Designing a nanobody against the Kosakonia lysozyme inhibitor LprI-like N-terminal domain-containing protein

Target, possibly one domain of this protein: MKAYALVSLLLLFSHHAYSAQKSISHCIEQYGENNDECLADVNDTSEAALNKAYEAKLKEIASFDYTRWWRGSQEQKDRMLATYKQNQKEWLQYRNSYCELVSTQAMGTHVFGEAMLGCVLNMNALRIDQINKIRL

Starting nanobody, numbered sequentially like the target: QLQLVESGGGLVQAGGSMRLSCAASRNIVLYAMGWHRQAPGKQRELVAKIKVSTIEYADSVKGRFTISRDNTKNTVYLQMNSLKVEDTAVYYCAAVWFLTNKTYWGQGTQVTVSS

Predicted complex (target, then binder):
């Protein structure tokens, strides 16, 4: 059971990284040197999906009947909303700096943008999974 | 196509302050964003550039100008303090796509510093 759960987590992580690389490879193979609009669309789609997940959970928290929580109160709900917003802001800053770090070897080369984009796509997908795991 | 729209320019007295904004039509995380300026009869010159975590300024504006970006609003700002007559120029927003170094330009906004 524990070994199966660990293998399952590794497969999910690899799936997101593979999917990110496949999206980028498609743009390069289809459009060659004229791939900038395709890659911009891939990035826009990924950012929109992340924002959609964020906003959906925000609305869920905002509309939640806090009396269903253990000793629930309006103050506790307000703190959860504030914490959720702050957490996303901090995560976005972390994502951007982390992706710059992992793209360091490509820095100053034509492949830096690909490395950066791949990192961002993968992290956005993983973050959507994290957001969806927040249960009320 | 990425579109860039500058705003915030105008007339200001020397020693004053002004903030320029550049709104982008796409997510700008993967673009190096910057401000250039062109004074009458002069060549366009880099004023400030921001690339993820790296910021670069022209020597003539260091300590007076601050570039910043808000990726959630797809907007880049140039805060200009202690303005001098020599800062009078058309200011252009620029975006450089990381992958190809393709450059996109706004139409520019006039900044006029009067003595």
């Amino acid at each position: 059971m524990k070994a199966y759960a660990l293998v399952s987590l590794l497969l999910l992580f690899s799936h997101h990284a593979y999917s990110a690389q496949k999206s980028i490879s498609h743009c390069i193979e289809q459009y060659g040197e004229n791939n900038d609009e395709c890659l911009a669309d891939v990035n826009d789609t990924s950012e929109a999906a992340l924002n959609k997940a964020y906003e959906a959970k925000l609305k869920e928290i905002a509309s939640f009947d806090y009396t269903r929580w253990w000793r629930g109160s309006q103050e506790q709900k307000d703190r959860m909303l504030a914490t959720y917003k702050q957490n996303q802001k901090e995560w976005l800053q972390y994502r951007n700096s982390y992706c710059e770090l992992v793209s360091t070897q490509a820095m100053g080369t034509h492949v830096f943008g690909e490395a950066m984009l791949g990192c961002v796509l993968n992290m956005n997908a993983l973050r959507i999974d994290q957001i969806n795991k927040i249960r009320l | 196509q990425l579109q860039l729209v500058e705003s915030g320019g105008g007339l200001v007295q020397a020693g004053g302050s002004m903030r320029l904004s550049c709104a982008a039509s796409r997510n700008i995380v993967l673009y190096a964003m910057g401000w250039h300026r062109q004074a009458p009869g002069k060549q366009r010159e880099l004023v400030a550039k921001i690339k993820v975590s790296t910021i670069e300024y022209a020597d003539s504006v260091k300590g007076r100008f601050t570039i910043s970006r808000d990726n959630t609003k797809n907007t880049v700002y140039l805060q200009m303090n202690s303005l001098k007559v020599e800062d009078t120029a058309v200011y252009y927003c620029a975006a450089v796509w990381f992958l190809t170094n393709k450059t996109y330009w706004g139409q520019g906004t006039q900044v006029t510093v009067s003595s």

All structures and binding outcomes here come from computation, and none is an experimental measurement.

1. Problem: What does p.Arg26Asn + p.Tyr31His + p.Lys102Gln do to the starting binder? Solution: It is predicted to weaken binding, so the start remains the current lead. Binder Arg26, in CDR1, originally forms salt bridges with target Glu37, Asp41 and Asp44, while Lys102, in CDR3, pairs with target Asp36. Binder Tyr31 only grazes the target. The variant cannot be placed reliably. Losing positive charge opposite an acidic surface is a plausible cause, though the edits are not separated.

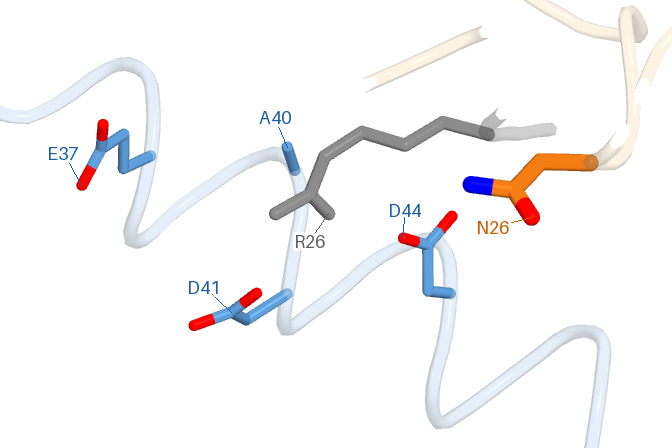
The edit p.Arg26Asn, with the old side chain gray, the new one orange, and target Glu37, Ala40, Asp41 and Asp44 blue. The close-ups each come from a single predicted structure, whose polar contacts are dashed; only those that persist from model to model count as bonds in the text.

2. Problem: How does p.Leu30Tyr + p.Leu99Thr + p.Thr100Arg + p.Lys102His fare? Solution: Predicted binding is about the same, and the current lead stays. In CDR1, Tyr30 keeps leucine's contacts with target Asn43, Met116 and Leu117 and adds a hydrogen bond to Asn43. In CDR3, Thr99 trades packing against target Leu39 and Glu114 for bonds to the backbone of Thr109 and His110, and binder Arg100 pairs with target Glu114. These gains may be offset by the loss of binder Lys102's salt bridge and of hydrogen bonds from binder Asn27 and Ser53.

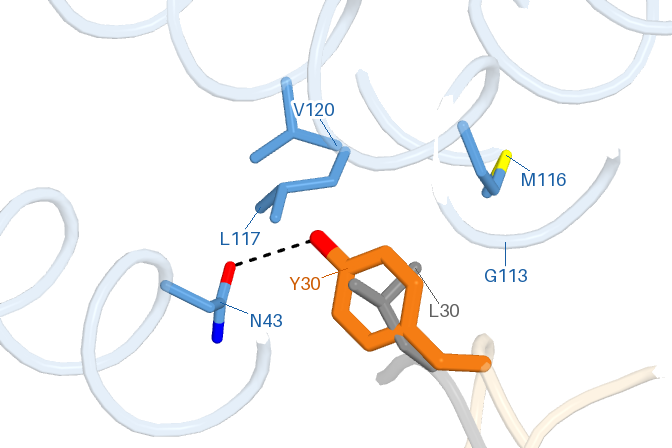
The edit p.Leu30Tyr beside target Asn43, Met116 and Leu117.

3. Problem: What follows from p.Arg26Tyr + p.Leu99Trp? Solution: This pair is predicted to weaken binding and is dropped. Tyrosine cannot reproduce binder Arg26's salt bridges, and tryptophan may crowd the place where binder Leu99 meets target Leu39 and Glu114. With no dependable model of the complex, either edit could be responsible.

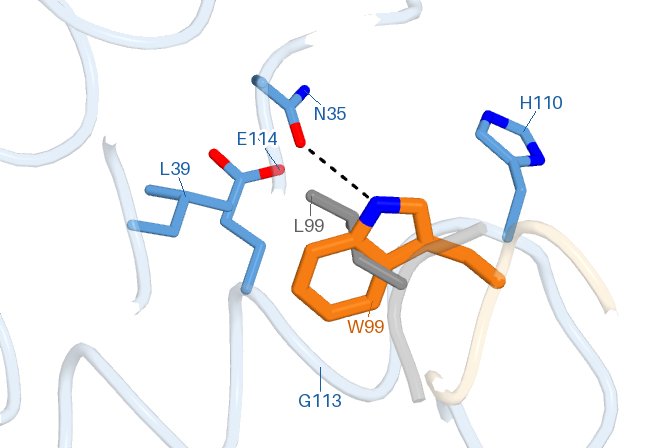
The edit p.Leu99Trp near target Leu39, Gly113 and Glu114.

4. Problem: What does p.Arg26Asn do alone? Solution: It is predicted to weaken binding, leaving the current lead in place. No convincing bound arrangement emerges. Asparagine is shorter than arginine and neutral, so the starting binder appears to depend on the salt bridges to target Glu37, Asp41 and Asp44.

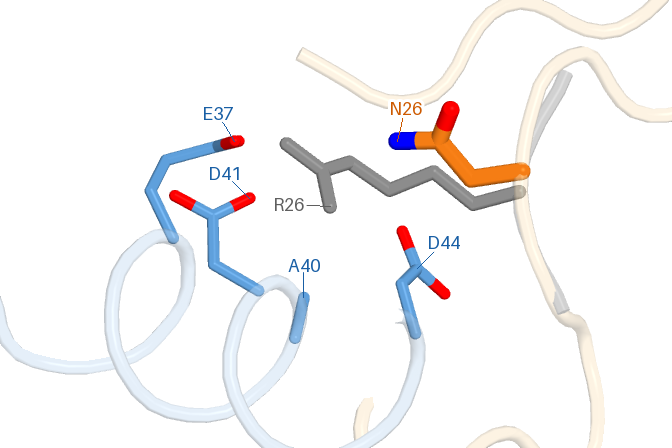
The p.Arg26Asn variant laid onto the earlier design's pose, beside target Glu37, Asp41 and Asp44.

5. Problem: How does binding respond to p.Phe98Leu? Solution: The prediction is essentially unchanged, and the edit is not kept. Both side chains at this CDR3 position rest against target Phe112, which suggests that a smaller hydrophobic group can serve as well as an aromatic ring.

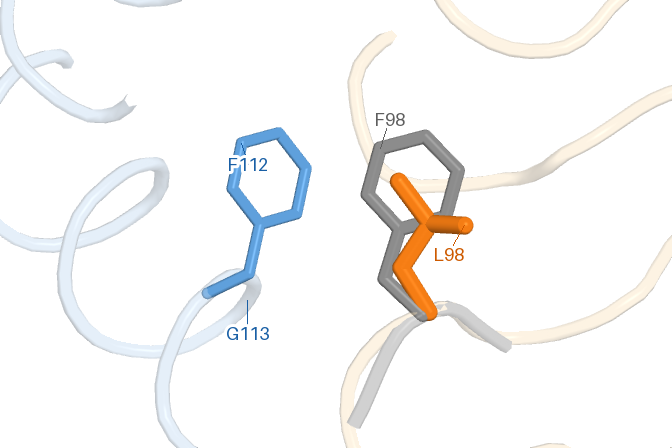
The edit p.Phe98Leu next to target Phe112 and Gly113.

6. Problem: What comes of p.Trp97Phe + p.Phe98Tyr + p.Lys102Asp, all in CDR3? Solution: The set is predicted to weaken binding and is discarded. In the current lead, Trp97 lies against target Asp36 and Leu39, and binder Lys102 pairs with that same aspartate. A smaller ring could lose packing, and the reversed charge could repel Asp36, but the variant's placement is too uncertain to confirm either idea.

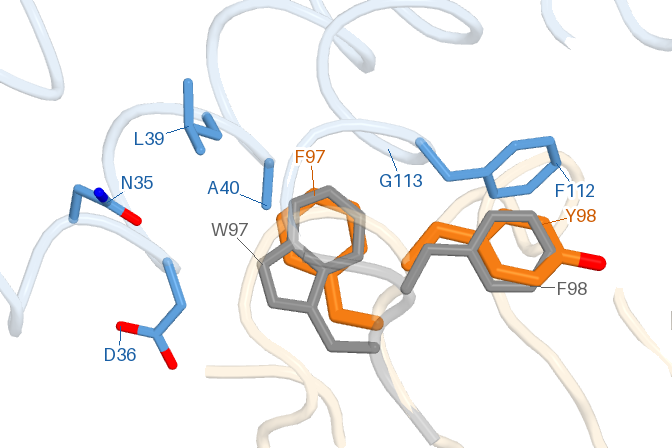
The edits p.Trp97Phe + p.Phe98Tyr with target Asp36, Leu39 and Phe112.

7. Problem: Where does p.Phe98Asp + p.Leu99Ile leave the design? Solution: Predicted binding holds roughly steady, so the current lead stands. Binder Asp98 gives up target Phe112 and only brushes His110, while binder Ile99 keeps target Glu114 but loses Leu39. Binder Asn27 also loses its hydrogen bond to target Asn43. The contacts do not explain why these losses cost so little.

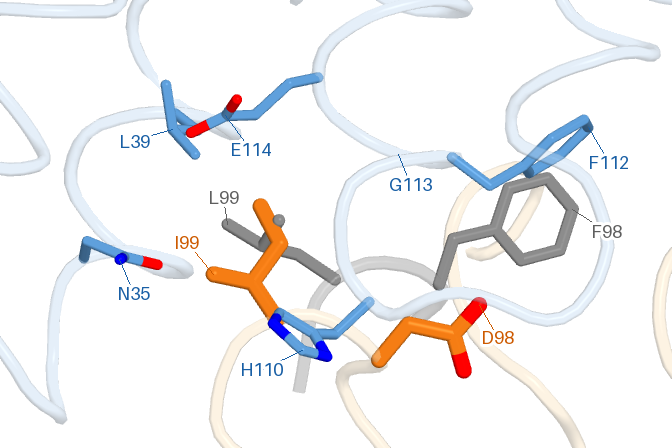
The edits p.Phe98Asp + p.Leu99Ile near target Leu39, His110, Phe112 and Glu114.

8. Problem: What is the effect of p.Arg26Val + p.Ser53Lys + p.Trp97Lys + p.Thr100Gln? Solution: Together they are predicted to weaken binding, and none is kept. They replace binder Arg26 with its salt bridges, Trp97 with its broad packing surface, and CDR2's Ser53, which hydrogen-bonds to target Glu100. Binder Thr100 has little contact to lose. The variant has no reliable bound structure, and the blame cannot be divided.

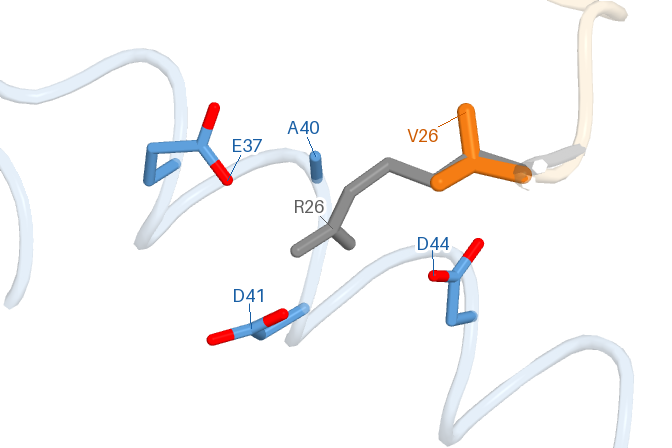
The edit p.Arg26Val, with the variant laid onto the earlier design's pose, near target Glu37, Asp41 and Asp44.

9. Problem: What happens with p.Tyr104Phe? Solution: Binding is predicted to stay much the same, and the current lead keeps tyrosine. Removing the hydroxyl from this CDR3 residue removes its hydrogen bond to target Asp36, and phenylalanine finds no lasting contact. That bond therefore seems dispensable.

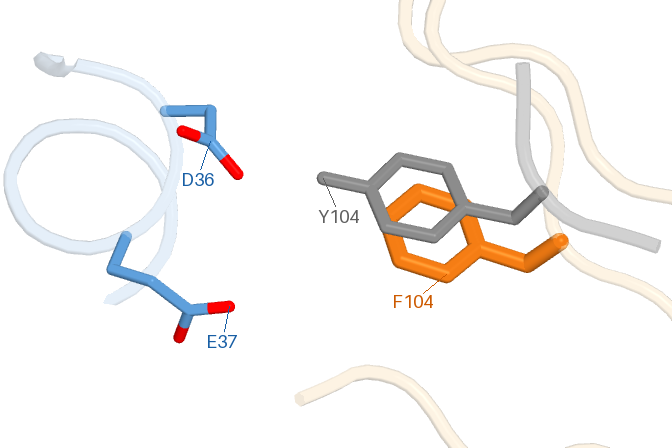
The edit p.Tyr104Phe beside target Asp36 and Glu37.

10. Problem: How does p.Val52Lys + p.Leu99Val + p.Lys102Gly compare with the current lead? Solution: It is predicted to weaken binding and is set aside. Binder Val52, in CDR2, touches target Glu100, so lysine might seem a natural partner, yet the complex cannot be modelled with confidence. Any attraction may be outweighed by shortening binder Leu99 and removing binder Lys102's salt bridge to target Asp36.

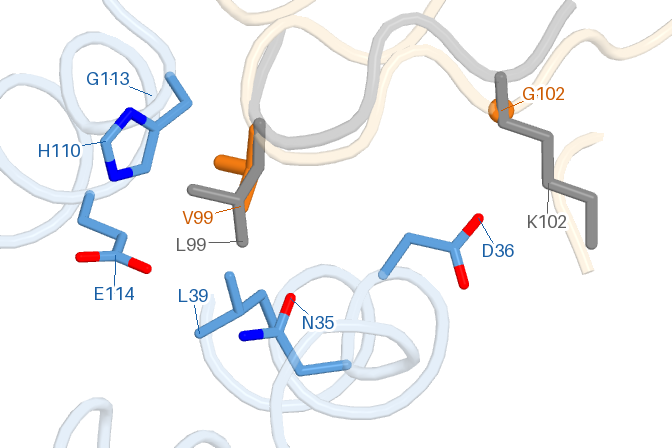
The edits p.Leu99Val + p.Lys102Gly with target Asp36, Leu39 and Glu114.

11. Problem: What about p.Arg26Lys + p.Leu30Asp + p.Tyr104Asn? Solution: The prediction is that they weaken binding, so the current lead is retained. Lysine preserves the charge at binder position 26, but Asp30 puts a carboxylate where leucine meets target Met116 and Leu117. Burying charge against hydrophobic side chains is usually costly, although without a trustworthy structure or separate edits this is only a possible cause.

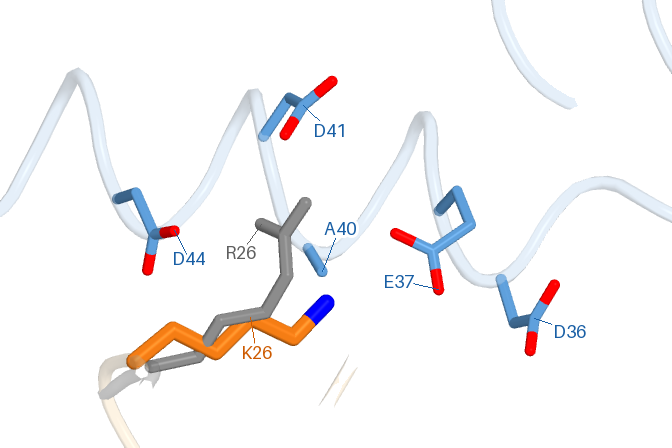
The edit p.Arg26Lys, with the variant laid onto the earlier design's pose, near target Glu37, Asp41 and Asp44.

12. Problem: What does p.Phe98Thr do? Solution: It is predicted to strengthen binding, and this design becomes the current lead. Binder Thr98 still touches target Phe112, and now also lies against His110 and hydrogen-bonds to its backbone. Having both a methyl and a hydroxyl may suit threonine to this target loop. Elsewhere, binder Tyr31 and Lys102 gain hydrogen bonds to target Asp36 and Asn34, respectively, while binder Asn27 and Leu30 lose contacts with target Asn43.

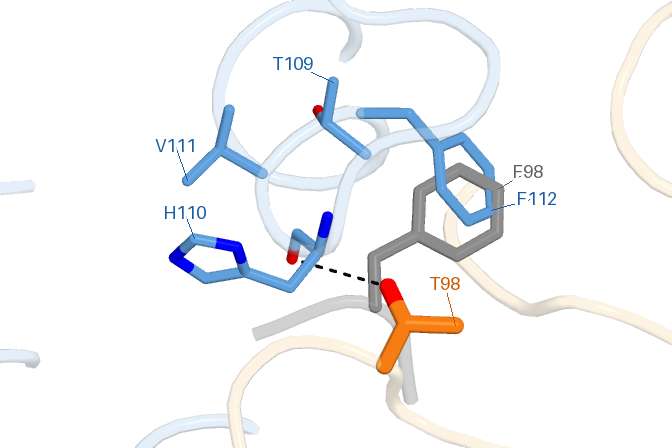
The edit p.Phe98Thr, with the old binder laid onto the new pose, beside target His110 and Phe112.

13. Problem: How does p.Arg26Asn behave in this new background? Solution: It is predicted to weaken binding sharply and is rejected. In the current lead, Arg26 rests on target Ala40 and forms salt bridges with Asp41 and Asp44. With asparagine there, the binder has no well-defined placement, suggesting that this design also relies on the charged anchor.

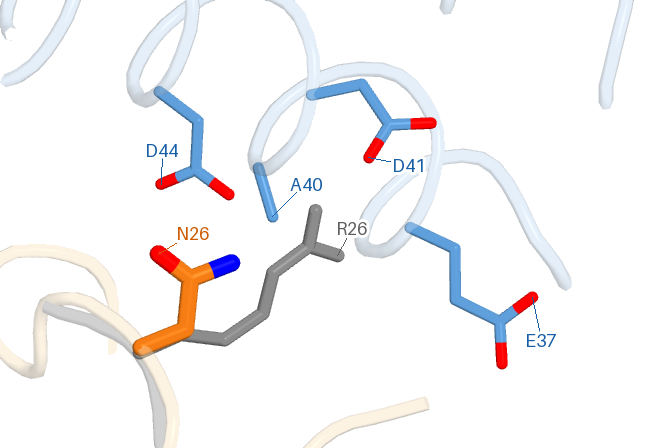
The p.Arg26Asn variant laid onto the earlier design's pose, beside target Ala40, Asp41 and Asp44.

14. Problem: What results from p.Leu30Met + p.Lys51Leu + p.Leu99Pro + p.Thr100Ser? Solution: The combination is predicted to strengthen binding and is carried forward whole. The binder shifts on the target. Its Met30 keeps target Met116 and Leu117 and adds Gly113, which binder Pro99 also touches in place of leucine's contacts with target His110. Binder Ser100 hydrogen-bonds to target Asp36, where threonine made only glancing contacts nearby. In CDR2, Leu51 loses lysine's packing against target Phe112. Flexible methionine and rigid proline may suit the new seating, but no single edit can take the credit.

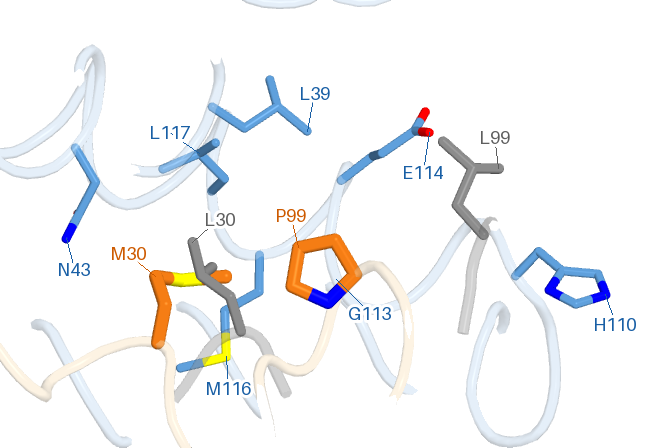
The edits p.Leu30Met + p.Leu99Pro among target His110, Gly113, Met116 and Leu117.

15. Problem: How does p.Met30Tyr + p.Val52Asn + p.Ser53Trp + p.Pro99Ser turn out? Solution: These edits are predicted to weaken binding, and the current lead stays. The binder moves again, with Tyr30 hydrogen-bonding to target Asn43, and binder Ser99 to target Asn35 and His110. However, binder Asn52 loses valine's contacts with target Asn96 and Ser97, and binder Trp53 packs against target Glu100, Leu101 and Met107 without serine's hydrogen bonds to Glu100. The new contacts may not repay the disturbed CDR2 grip.

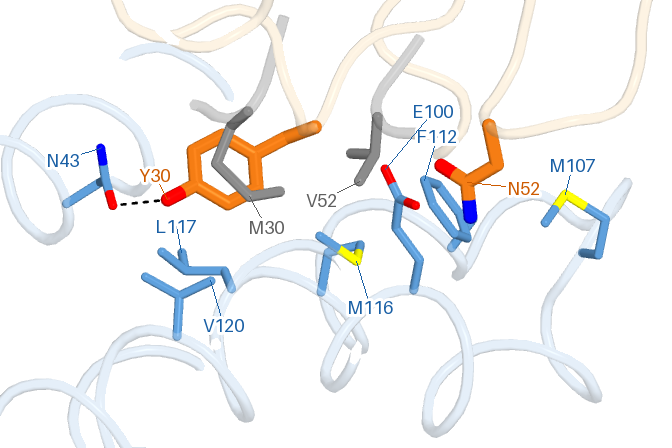
The edits p.Met30Tyr + p.Val52Asn with target Asn43, Glu100, Phe112 and Met116.

16. Problem: What does p.Ser53Val + p.Thr98Leu bring? Solution: The pair is predicted to strengthen binding and joins the current lead. Binder Val53 lacks serine's hydroxyl, but keeps its backbone hydrogen bond to target Glu100 and adds packing against Asn96 and Ser97. Binder Thr54 now bonds to Glu100 through both backbone and side chain, perhaps replacing what serine supplied. Binder Leu98 reaches target Phe112, whereas threonine had come to do little more than skim Gly113. Either edit could account for the gain.

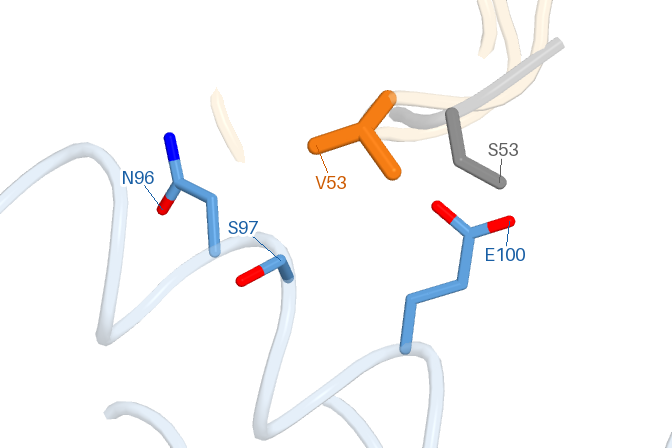
The edit p.Ser53Val beside target Asn96, Ser97 and Glu100.

17. Problem: What is the outcome of p.Arg26Asn + p.Ile55Pro + p.Asn101Gly? Solution: This set is predicted to strengthen binding, giving a new current lead. Binder Asn26 exchanges arginine's salt bridges for a hydrogen bond to target Asp44. Binder Asn27 now bonds to target Asn43 and Asp44 instead of Glu47, and binder Val29 meets target Val120. Binder positions 55 and 101 make no persistent target contact before or after. Proline and glycine may reshape their loops, or the edits already adopted may make arginine unnecessary. The contacts do not settle why asparagine is now accepted.

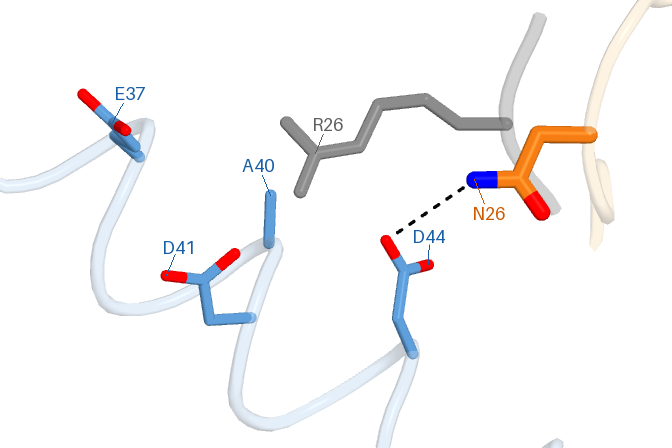
The edit p.Arg26Asn facing target Glu37, Ala40, Asp41 and Asp44.

18. Problem: How does the design respond to p.Asn27Met + p.Pro99Phe + p.Ser100His? Solution: The edits are predicted to weaken binding greatly and are not adopted. Binder Phe99 extends proline's packing to target Glu114 and Leu117, and binder His100 keeps a bond to target Asp36 while adding Glu33. But binder Met27 cannot make asparagine's hydrogen bonds to target Asn43 and Asp44. Binder Asn26 also loses its bond, and Val29 its packing against target Glu47 and Val120. The CDR1 losses plausibly outweigh the CDR3 additions, though removing proline's rigidity could contribute.

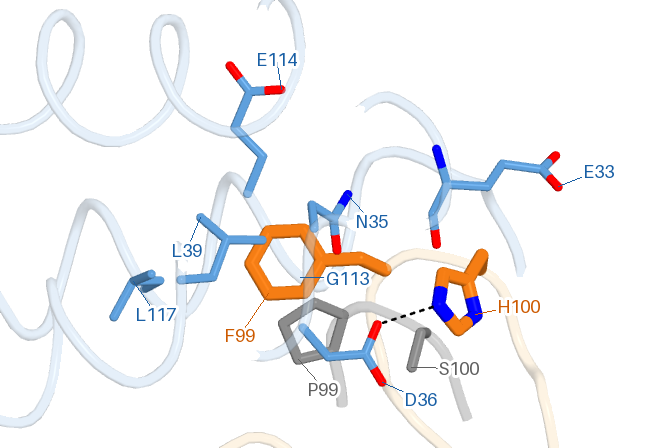
The edits p.Pro99Phe + p.Ser100His near target Glu33, Asp36, Leu39 and Glu114.

The best overall is design 17, which is predicted to bind far more strongly than the start, with moderate confidence in its modelled interface. It carries p.Arg26Asn + p.Leu30Met + p.Lys51Leu + p.Ser53Val + p.Ile55Pro + p.Phe98Leu + p.Leu99Pro + p.Thr100Ser + p.Asn101Gly.

Its sequence: QLQLVESGGGLVQAGGSMRLSCAASNNIVMYAMGWHRQAPGKQRELVAKILVVTPEYADSVKGRFTISRDNTKNTVYLQMNSLKVEDTAVYYCAAVWLPSGKTYWGQGTQVTVSS

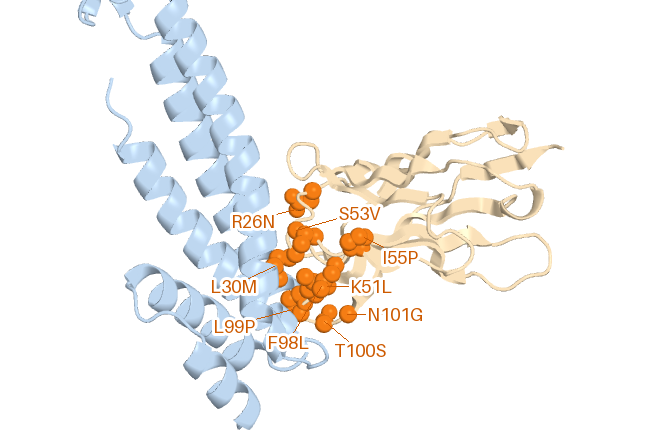
The whole final complex, with the target pale blue, the binder pale orange and side chains that differ from the start as orange spheres.

What does this target want from a binder? In CDR1, the predictions favor short polar side chains, Asn26 and Asn27, hydrogen-bonding to the target helix that bears Asn43 and Asp44. Beside them, hydrophobic Val29 and Met30 cover target Met116, Leu117 and Val120. In CDR2, they favor aliphatic residues at positions 51 to 53 against target Asn96, Ser97, Met107 and Phe112, with the loop's backbone and Thr54's hydroxyl holding target Glu100. In CDR3, they favor a large ring at Trp97 over target Asp36 and Leu39, compact Pro99 against target Gly113, and a hydrogen-bond donor such as Ser100 for target Asp36. Binder position 98 is tolerant, with leucine or threonine able to meet target Phe112.

The predictions disfavor replacing binder Arg26 by itself in the earlier leads, and asparagine succeeds there only alongside other edits. They also disfavor designs that strip Asn27's hydrogen bonds, put charge at binder positions 30, 52 or 97, or place large rings at 53 or 99, although each of these warnings comes from combined edits.